Designing a minibinder against bacterial ribosomal protein uS9

The target is uS9, a protein of the small subunit of the bacterial ribosome. The site considered here is rich in arginine and lysine and spans a helical face, neighbouring strands, the N-terminus and the long C-terminal tail.

Target sequence: MAKTDQKTGEALGTGRRKSSVARVRVKEGSGKITVNGKAFDAFFVNEQDRRAVLDTFDAVGAREKLDTRIVVSGGGVTGQSGACRMGLARALVNMDTEYFAALRDGGFLTRDSRMKERKKPGLHGARRGTQFSKR

The binder is a helical chain of 65 residues, which at the outset the model cannot place on the target with confidence.

Starting binder: GEEEEEEEDYEEEFLSILEKNPEIFLEYLEYYYKYNGLSDRLYRRMLRRLEEFLEEEEEKKKKKQ

Every structure and outcome below is a model's prediction, with no experiment behind it. Replacements are always in the binder, and each variant is compared with the template, the best design up to that point.

1. What does D9E/Y10L, in the first helix, do to the starting design? The variant is predicted to bind more tightly and becomes the template. It now has a defined pose, with E9 just reaching target K3, T14 and R23, and L10 grazing target R90. Glutamate's extra length may help it approach the basic side chains, but these contacts are faint and neither replacement can be credited alone.

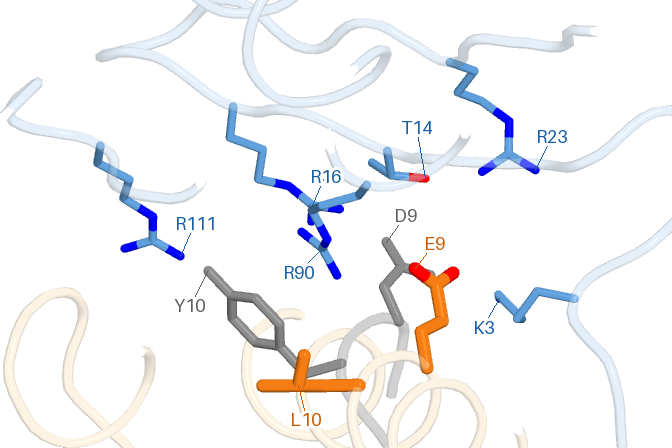
D9E/Y10L near target K3, T14, R23 and R90, with old side chains in gray, new ones in orange and target residues in blue. In every panel, a dashed line is a polar contact in that particular model; some don't hold up in repeat predictions, and the text doesn't count them.

2. How does E12Y/Y35K, spanning the first and second helices, compare? Predicted binding is about the same, so the template stays. Y12 gives up the glutamate's faint contact with target K3, while K35 brushes target T110 just as the tyrosine did. Small gains nearby, including a hydrogen bond from binder E13 to the backbone of target T14, bring no net benefit.

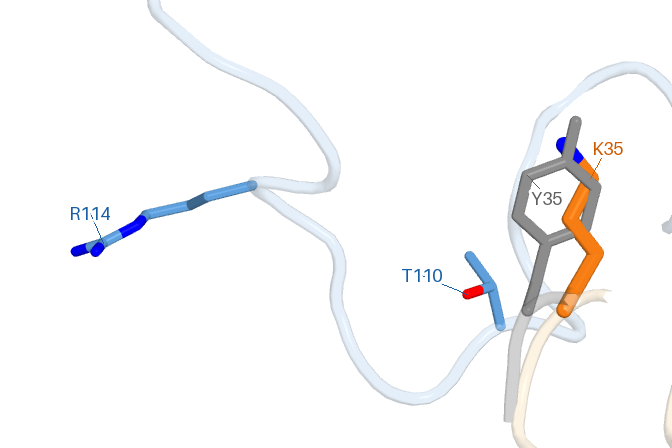
Y35K beside target T110 and R114.

3. What follows from Y31T in the second helix? This variant is predicted to bind more weakly and is dropped. The tyrosine lies against target R104 and L109, whereas with threonine the binder has no reliable placement. A short, branched side chain probably cannot cover the leucine and the arginine's hydrocarbon stem as a ring does.

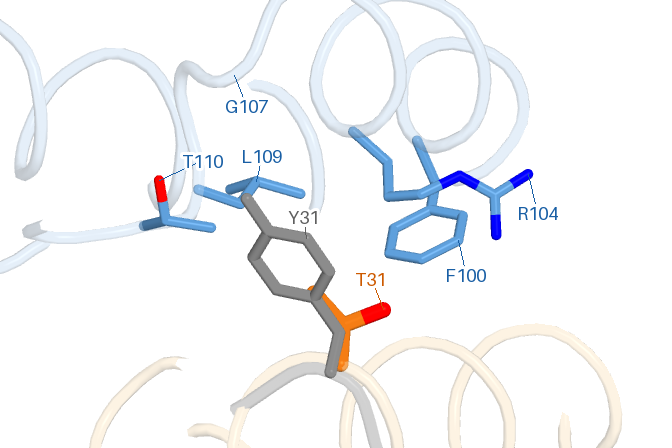
Y31T with target F100, R104 and L109.

4. How does the binder respond to E13I/I24H/E27Y, across the first two helices? It is predicted to bind far more weakly, and the template is retained. In the template, E13 forms a salt bridge with target R90 and rests against N94, I24 sits on target T97 and F100, and E27 lies on F100 while pairing with R104. The variant has no convincing pose. Removing acids from a basic surface and putting a polar ring in a hydrophobic contact could each contribute.

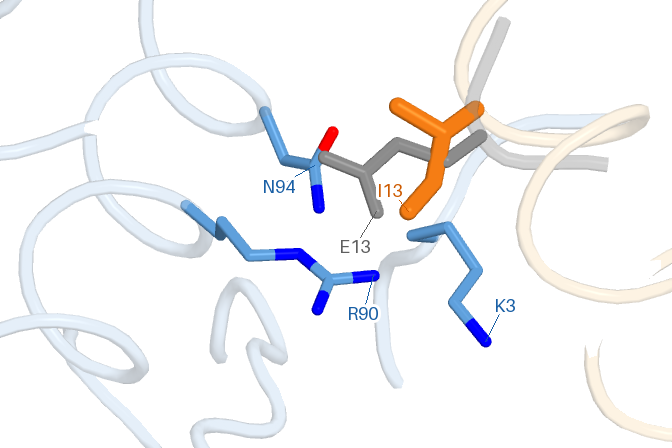
E13I near target K3, R90 and N94, with the variant laid onto the earlier design's pose.

5. What is the effect of E13D/S16N/Y43D, in the first and third helices? The prediction is tighter binding, making this the template. D13 keeps the salt bridge with target R90, adds another with K3 and hydrogen-bonds to N94. Where S16 lay against target A2, N16 meets K3 and hydrogen-bonds to both the backbone and side chain of N94. D43 grazes target H124, whereas the tyrosine had no lasting contact. The richer polar network is a plausible cause, though the replacements are not tested separately.

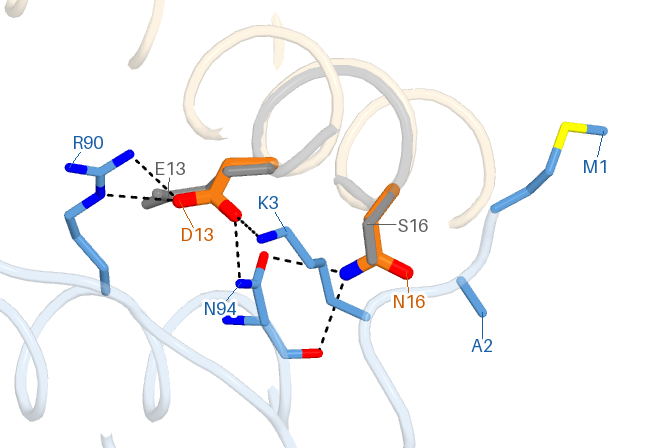
E13D/S16N among target K3, R90 and N94, with the old binder laid onto the new pose.

6. What happens with E12A in the first helix? The variant is predicted to bind more tightly and is carried forward. E12 had come to form a salt bridge with target K3; alanine gives that up and nestles against target M1, while binder Y31 gains a hydrogen bond to target T110. The bridge may be dispensable because D13 also pairs with K3, and a small, helix-favoring residue may fit the target's N-terminus better.

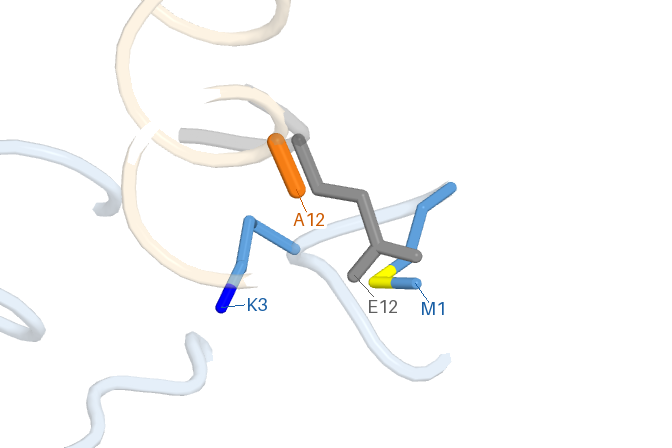
E12A beside target M1 and K3.

7. How does Y32E, in the second helix, fare? Much weaker binding is predicted, and it is not kept. The tyrosine's hydrogen bond to target R111 gives way to salt bridges with R90 and R111, but the binder shifts. Binder E5 and D13 lose their bridges to target R16 and R90, respectively, and binder Y28 leaves target L109. The new acid may compete for R90, so an attractive local pairing can come at the expense of the wider interface.

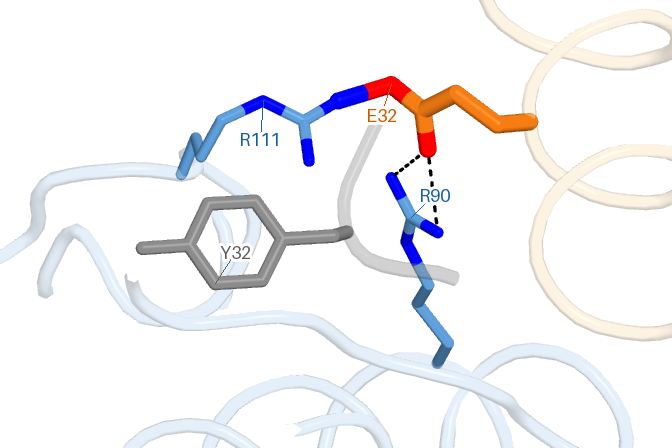
Y32E with target R90 and R111, with the old binder laid onto the new pose.

8. What does Y35K, in the second helix, do on its own? It is predicted to bind more weakly, leaving the template in place. Y35 rests on target M115, whereas lysine lies against E117 and hydrogen-bonds to the backbone of K116. Binder Y31 also trades its hydrogen bond with target T110 for one to the backbone of R104. These polar contacts apparently do not make up for a broad ring against the tail.

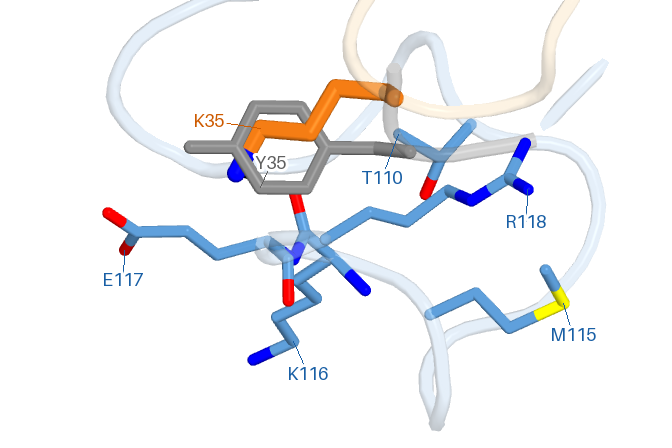
Y35K near target M115, K116 and E117.

9. And what of Y35L at the same position? This variant too is predicted to bind more weakly and is set aside. Leucine still contacts target M115 and adds K116, and binder D43 gains a hydrogen bond to target H124. However, the bridge from binder D13 to target R90 disappears, and binder P22 and E23 leave target F132. Hydrophobicity alone seems an incomplete substitute for tyrosine.

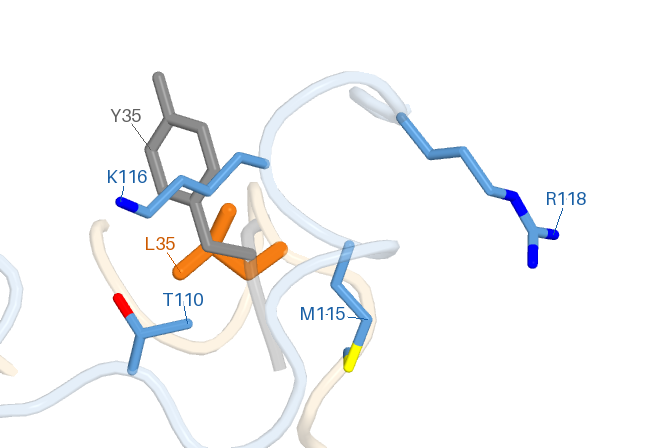
Y35L near target M115 and K116.

10. What comes of Y33F in the second helix? Predicted binding is essentially unchanged, and the template keeps its tyrosine. Y33 only skims target G122, while phenylalanine settles against H124. The hydroxyl appears to matter little, and the new contact brings no clear advantage.

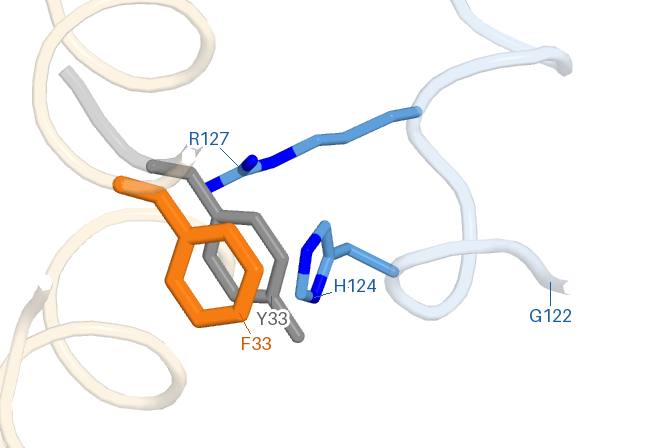
Y33F beside target G122 and H124.

11. What does P22E do at the start of the second helix? The variant is predicted to bind far more weakly and is discarded. Proline lies against the ring of target F132, and with glutamate no dependable pose remains. A charged, flexible side chain is a poor partner for that ring, and proline may also help set the turn between the binder's helices.

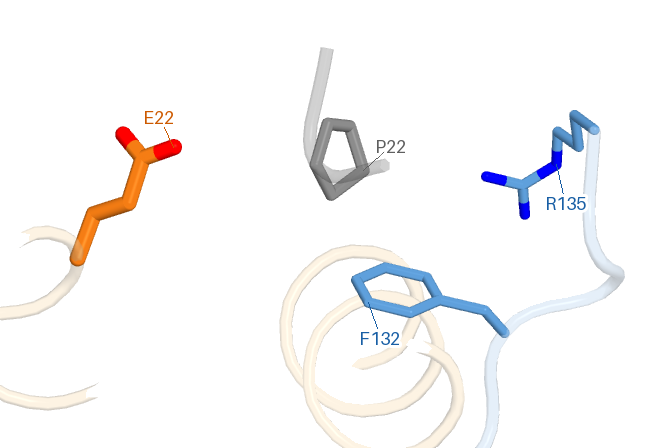
P22E near target F132 and R135, with the variant laid onto the earlier design's pose.

12. How does G1S, at the binder's N-terminus, turn out? Tighter binding is predicted, and this variant becomes the template. Neither glycine nor serine makes a persistent contact with the target, so the contacts do not explain the gain.

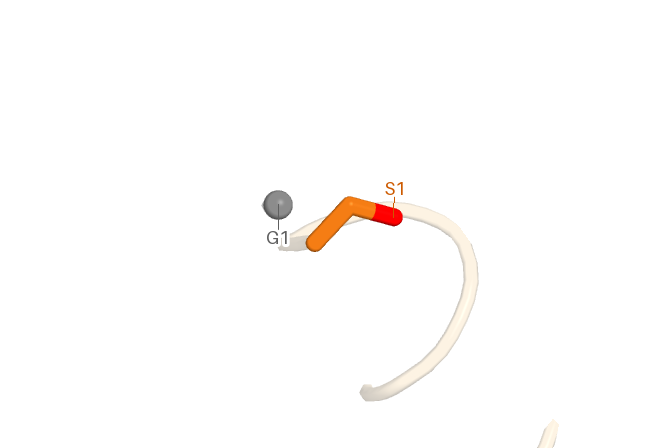
G1S, with no target residue close enough to be drawn.

13. What is the result of E9Q/E30Y/N36I, in the first two helices? The binder is predicted to bind much more weakly, so the template stands. There, E9 lies on target T14 and forms salt bridges with R16 and R23, while E30 just reaches target R127 and R128. N36 fits against target T110 and R111, hydrogen-bonds to the backbone of L109 and R111, and uses its own backbone to bond to R118. The variant cannot be placed reliably. Glutamine lacks the charge and isoleucine the amide for these interactions, but their shares of the loss are unknown.

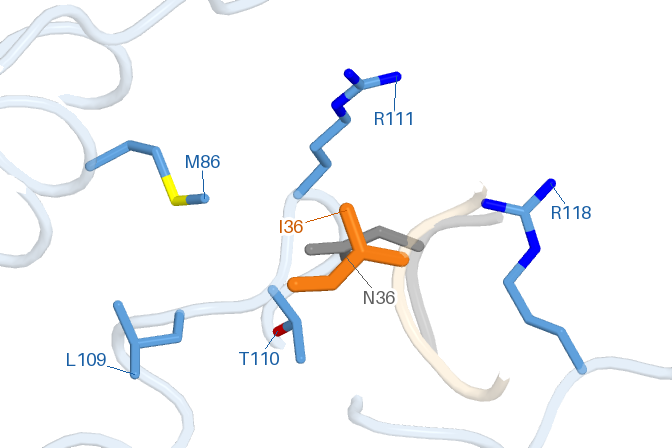
N36I near target L109, T110, R111 and R118, with the variant laid onto the earlier design's pose.

14. How does Y35K behave now that the template carries S1? It is again predicted to bind more weakly and is not adopted. Here the tyrosine lies on target E117, and the lysine on T110. The partners differ from before, which suggests that the ring's general fit along the tail counts for more than any particular pairing. The neutral result in variant 2 came with E12Y and an earlier template, in which Y35 hardly met the target.

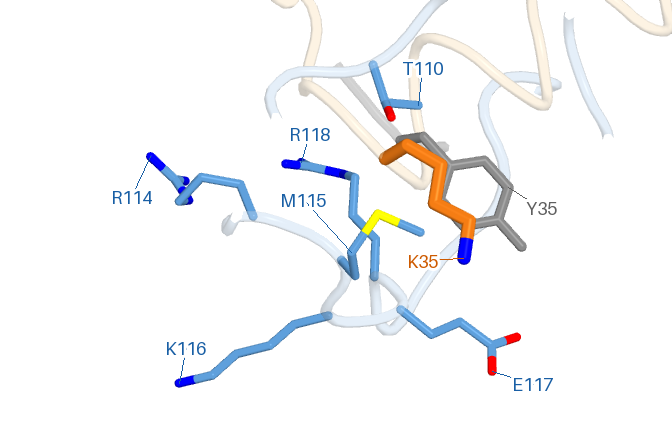
Y35K among target T110, M115 and E117.

15. What does R44E, in the third helix, bring about? The prediction is far weaker binding, and arginine stays. R44 has no stable target contact and E44 only brushes target H124, yet the binder moves. Binder E6 loses its bridges to target R16 and R90, and D13 its bridge to R90; new contacts from binder N21, Y32 and Y33 do not compensate. The local contacts leave the shift unexplained, though the charge reversal might disturb the binder's own helix packing.

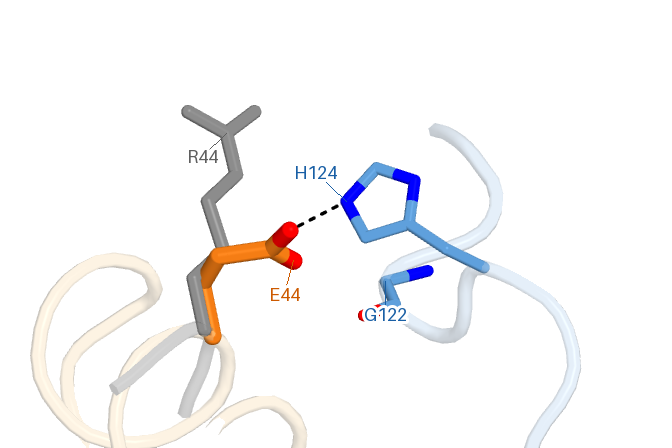
R44E near target G122 and H124, with the old binder laid onto the new pose.

16. How does N36V, at the end of the second helix, compare? It is predicted to bind more weakly, and the template is unchanged. Asparagine's hydrogen bonds to target L109, R111 and R118 give way to glancing contacts with L109, T110 and R118, although binder L38 gains a backbone hydrogen bond to target K120. Valine is similar in size but has no polar group, which suggests that this exposed target backbone needs a hydrogen-bonding partner.

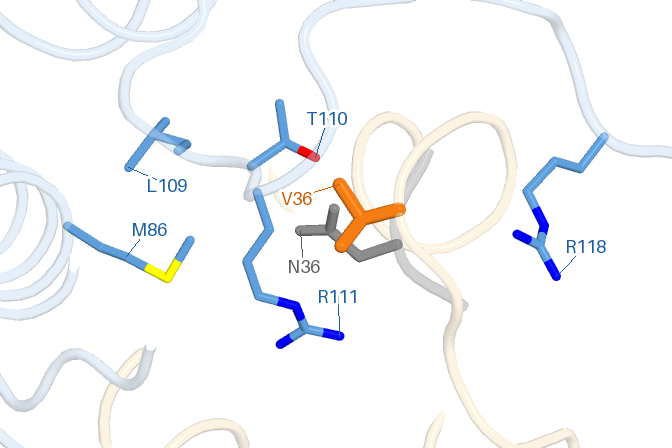
N36V near target L109, T110, R111 and R118.

17. What happens with E9V/Y31W/E51M, one replacement in each helix? Much weaker binding is predicted, and none is kept. V9 still touches target T14 but cannot bridge to R16 or R23. W31 retains target R104 and L109 and adds T110, while M51 grazes target T130, where the glutamate had no regular partner. The pose shifts, parting binder A12 from target M1, N16 from the backbone of N94, and Y28 from L109. Lost charge at position 9 and extra bulk at 31 are both possible causes.

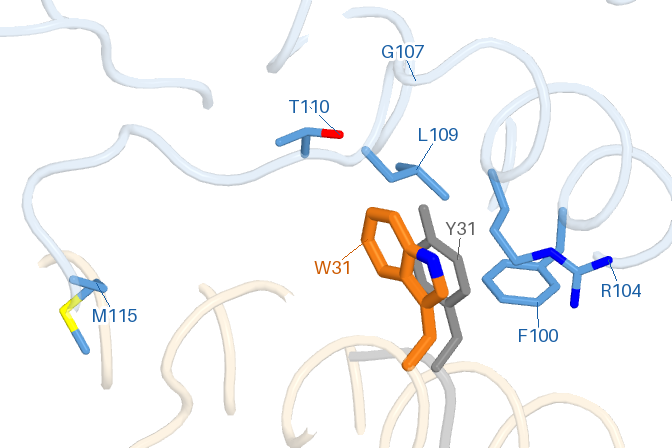
Y31W with target R104, L109 and T110.

18. What is the effect of E19Q/Y31F/E59R, also spread over all three helices? Binding is predicted to stay about level, and the template remains. Positions 19 and 59 have no sustained target contact before or after. F31 lies on target R104 and L109 as tyrosine does, although binder Y28 slips off L109. The ring therefore seems to matter more than the hydroxyl at position 31.

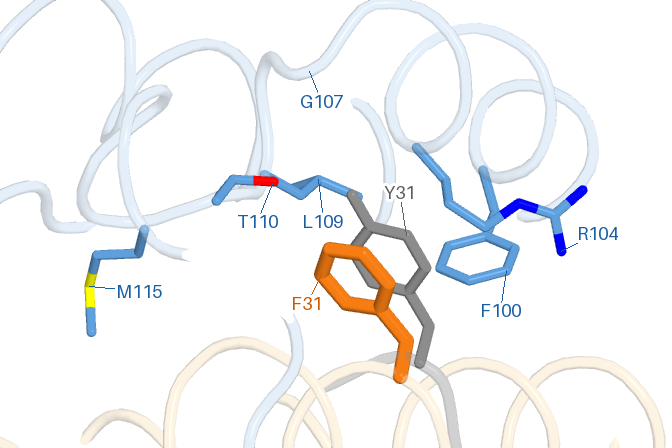
Y31F with target F100, R104 and L109.

19. How does L26F/E30Y/Y31N, all in the second helix, fare? This variant is predicted to bind far more weakly and is dropped. F26 loses the leucine's contact with target F132, Y30 loses the glutamate's faint reach to R127 and R128, and N31 scarcely meets R104 and L109. The binder shifts, breaking the bridges from its E6 to target R16 and R90 and from its D13 to R90. Losing the ring at 31 echoes Y31T, but the other replacements may share the responsibility.

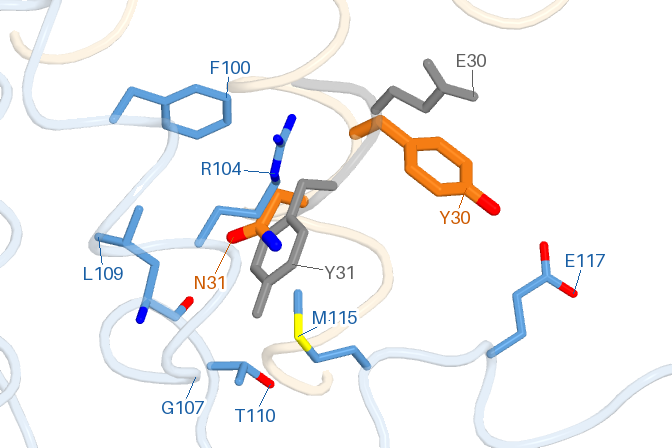
Y31N/E30Y near target R104, L109 and E117.

The best design overall is variant 12, which carries G1S/D9E/Y10L/E12A/E13D/S16N/Y43D. It is predicted to bind far more tightly than the starting design, with a confidently modelled interface.

Final binder: SEEEEEEEELEADFLNILEKNPEIFLEYLEYYYKYNGLSDRLDRRMLRRLEEFLEEEEEKKKKKQ

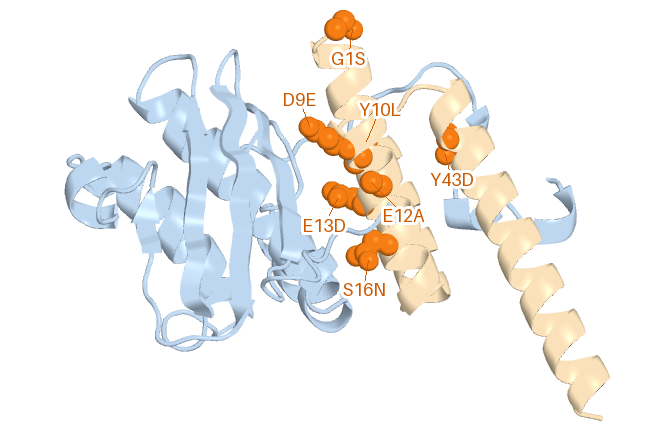
The final complex, with the target in pale blue, the binder in pale orange and side chains that differ from the start as orange spheres.

What does this target want from a binder? Along the first helix, the predictions favor acids facing its basic residues: binder E6 with target R16 and R90, E9 with R16 and R23, and D13 with K3 and R90. They also favor a small alanine at 12 against target M1 and K3, and an amide at 16 that hydrogen-bonds to target N94.

In the middle of the modelled interface, binder I17, I24 and Y28 supply hydrophobic side chains for the patch formed by target V93, T97, F100 and L109, with binder E27 pairing with target R104 at its edge. Position 31 is best served by a ring the size of tyrosine or phenylalanine. Toward the target's tail, the predictions favor tyrosine at 32 and 35 and asparagine at 36, where it bonds to the target backbone. Binder K34 and D43 pair with target E117 and R127, and L26 and L54 cover target F132.

The predictions argue against small side chains at 31, lysine or leucine at 35, and aliphatic residues at 36. They also discourage adding acids simply because the target is basic: glutamate at 22, 32 or 44 is predicted to weaken binding greatly, even where it makes new salt bridges.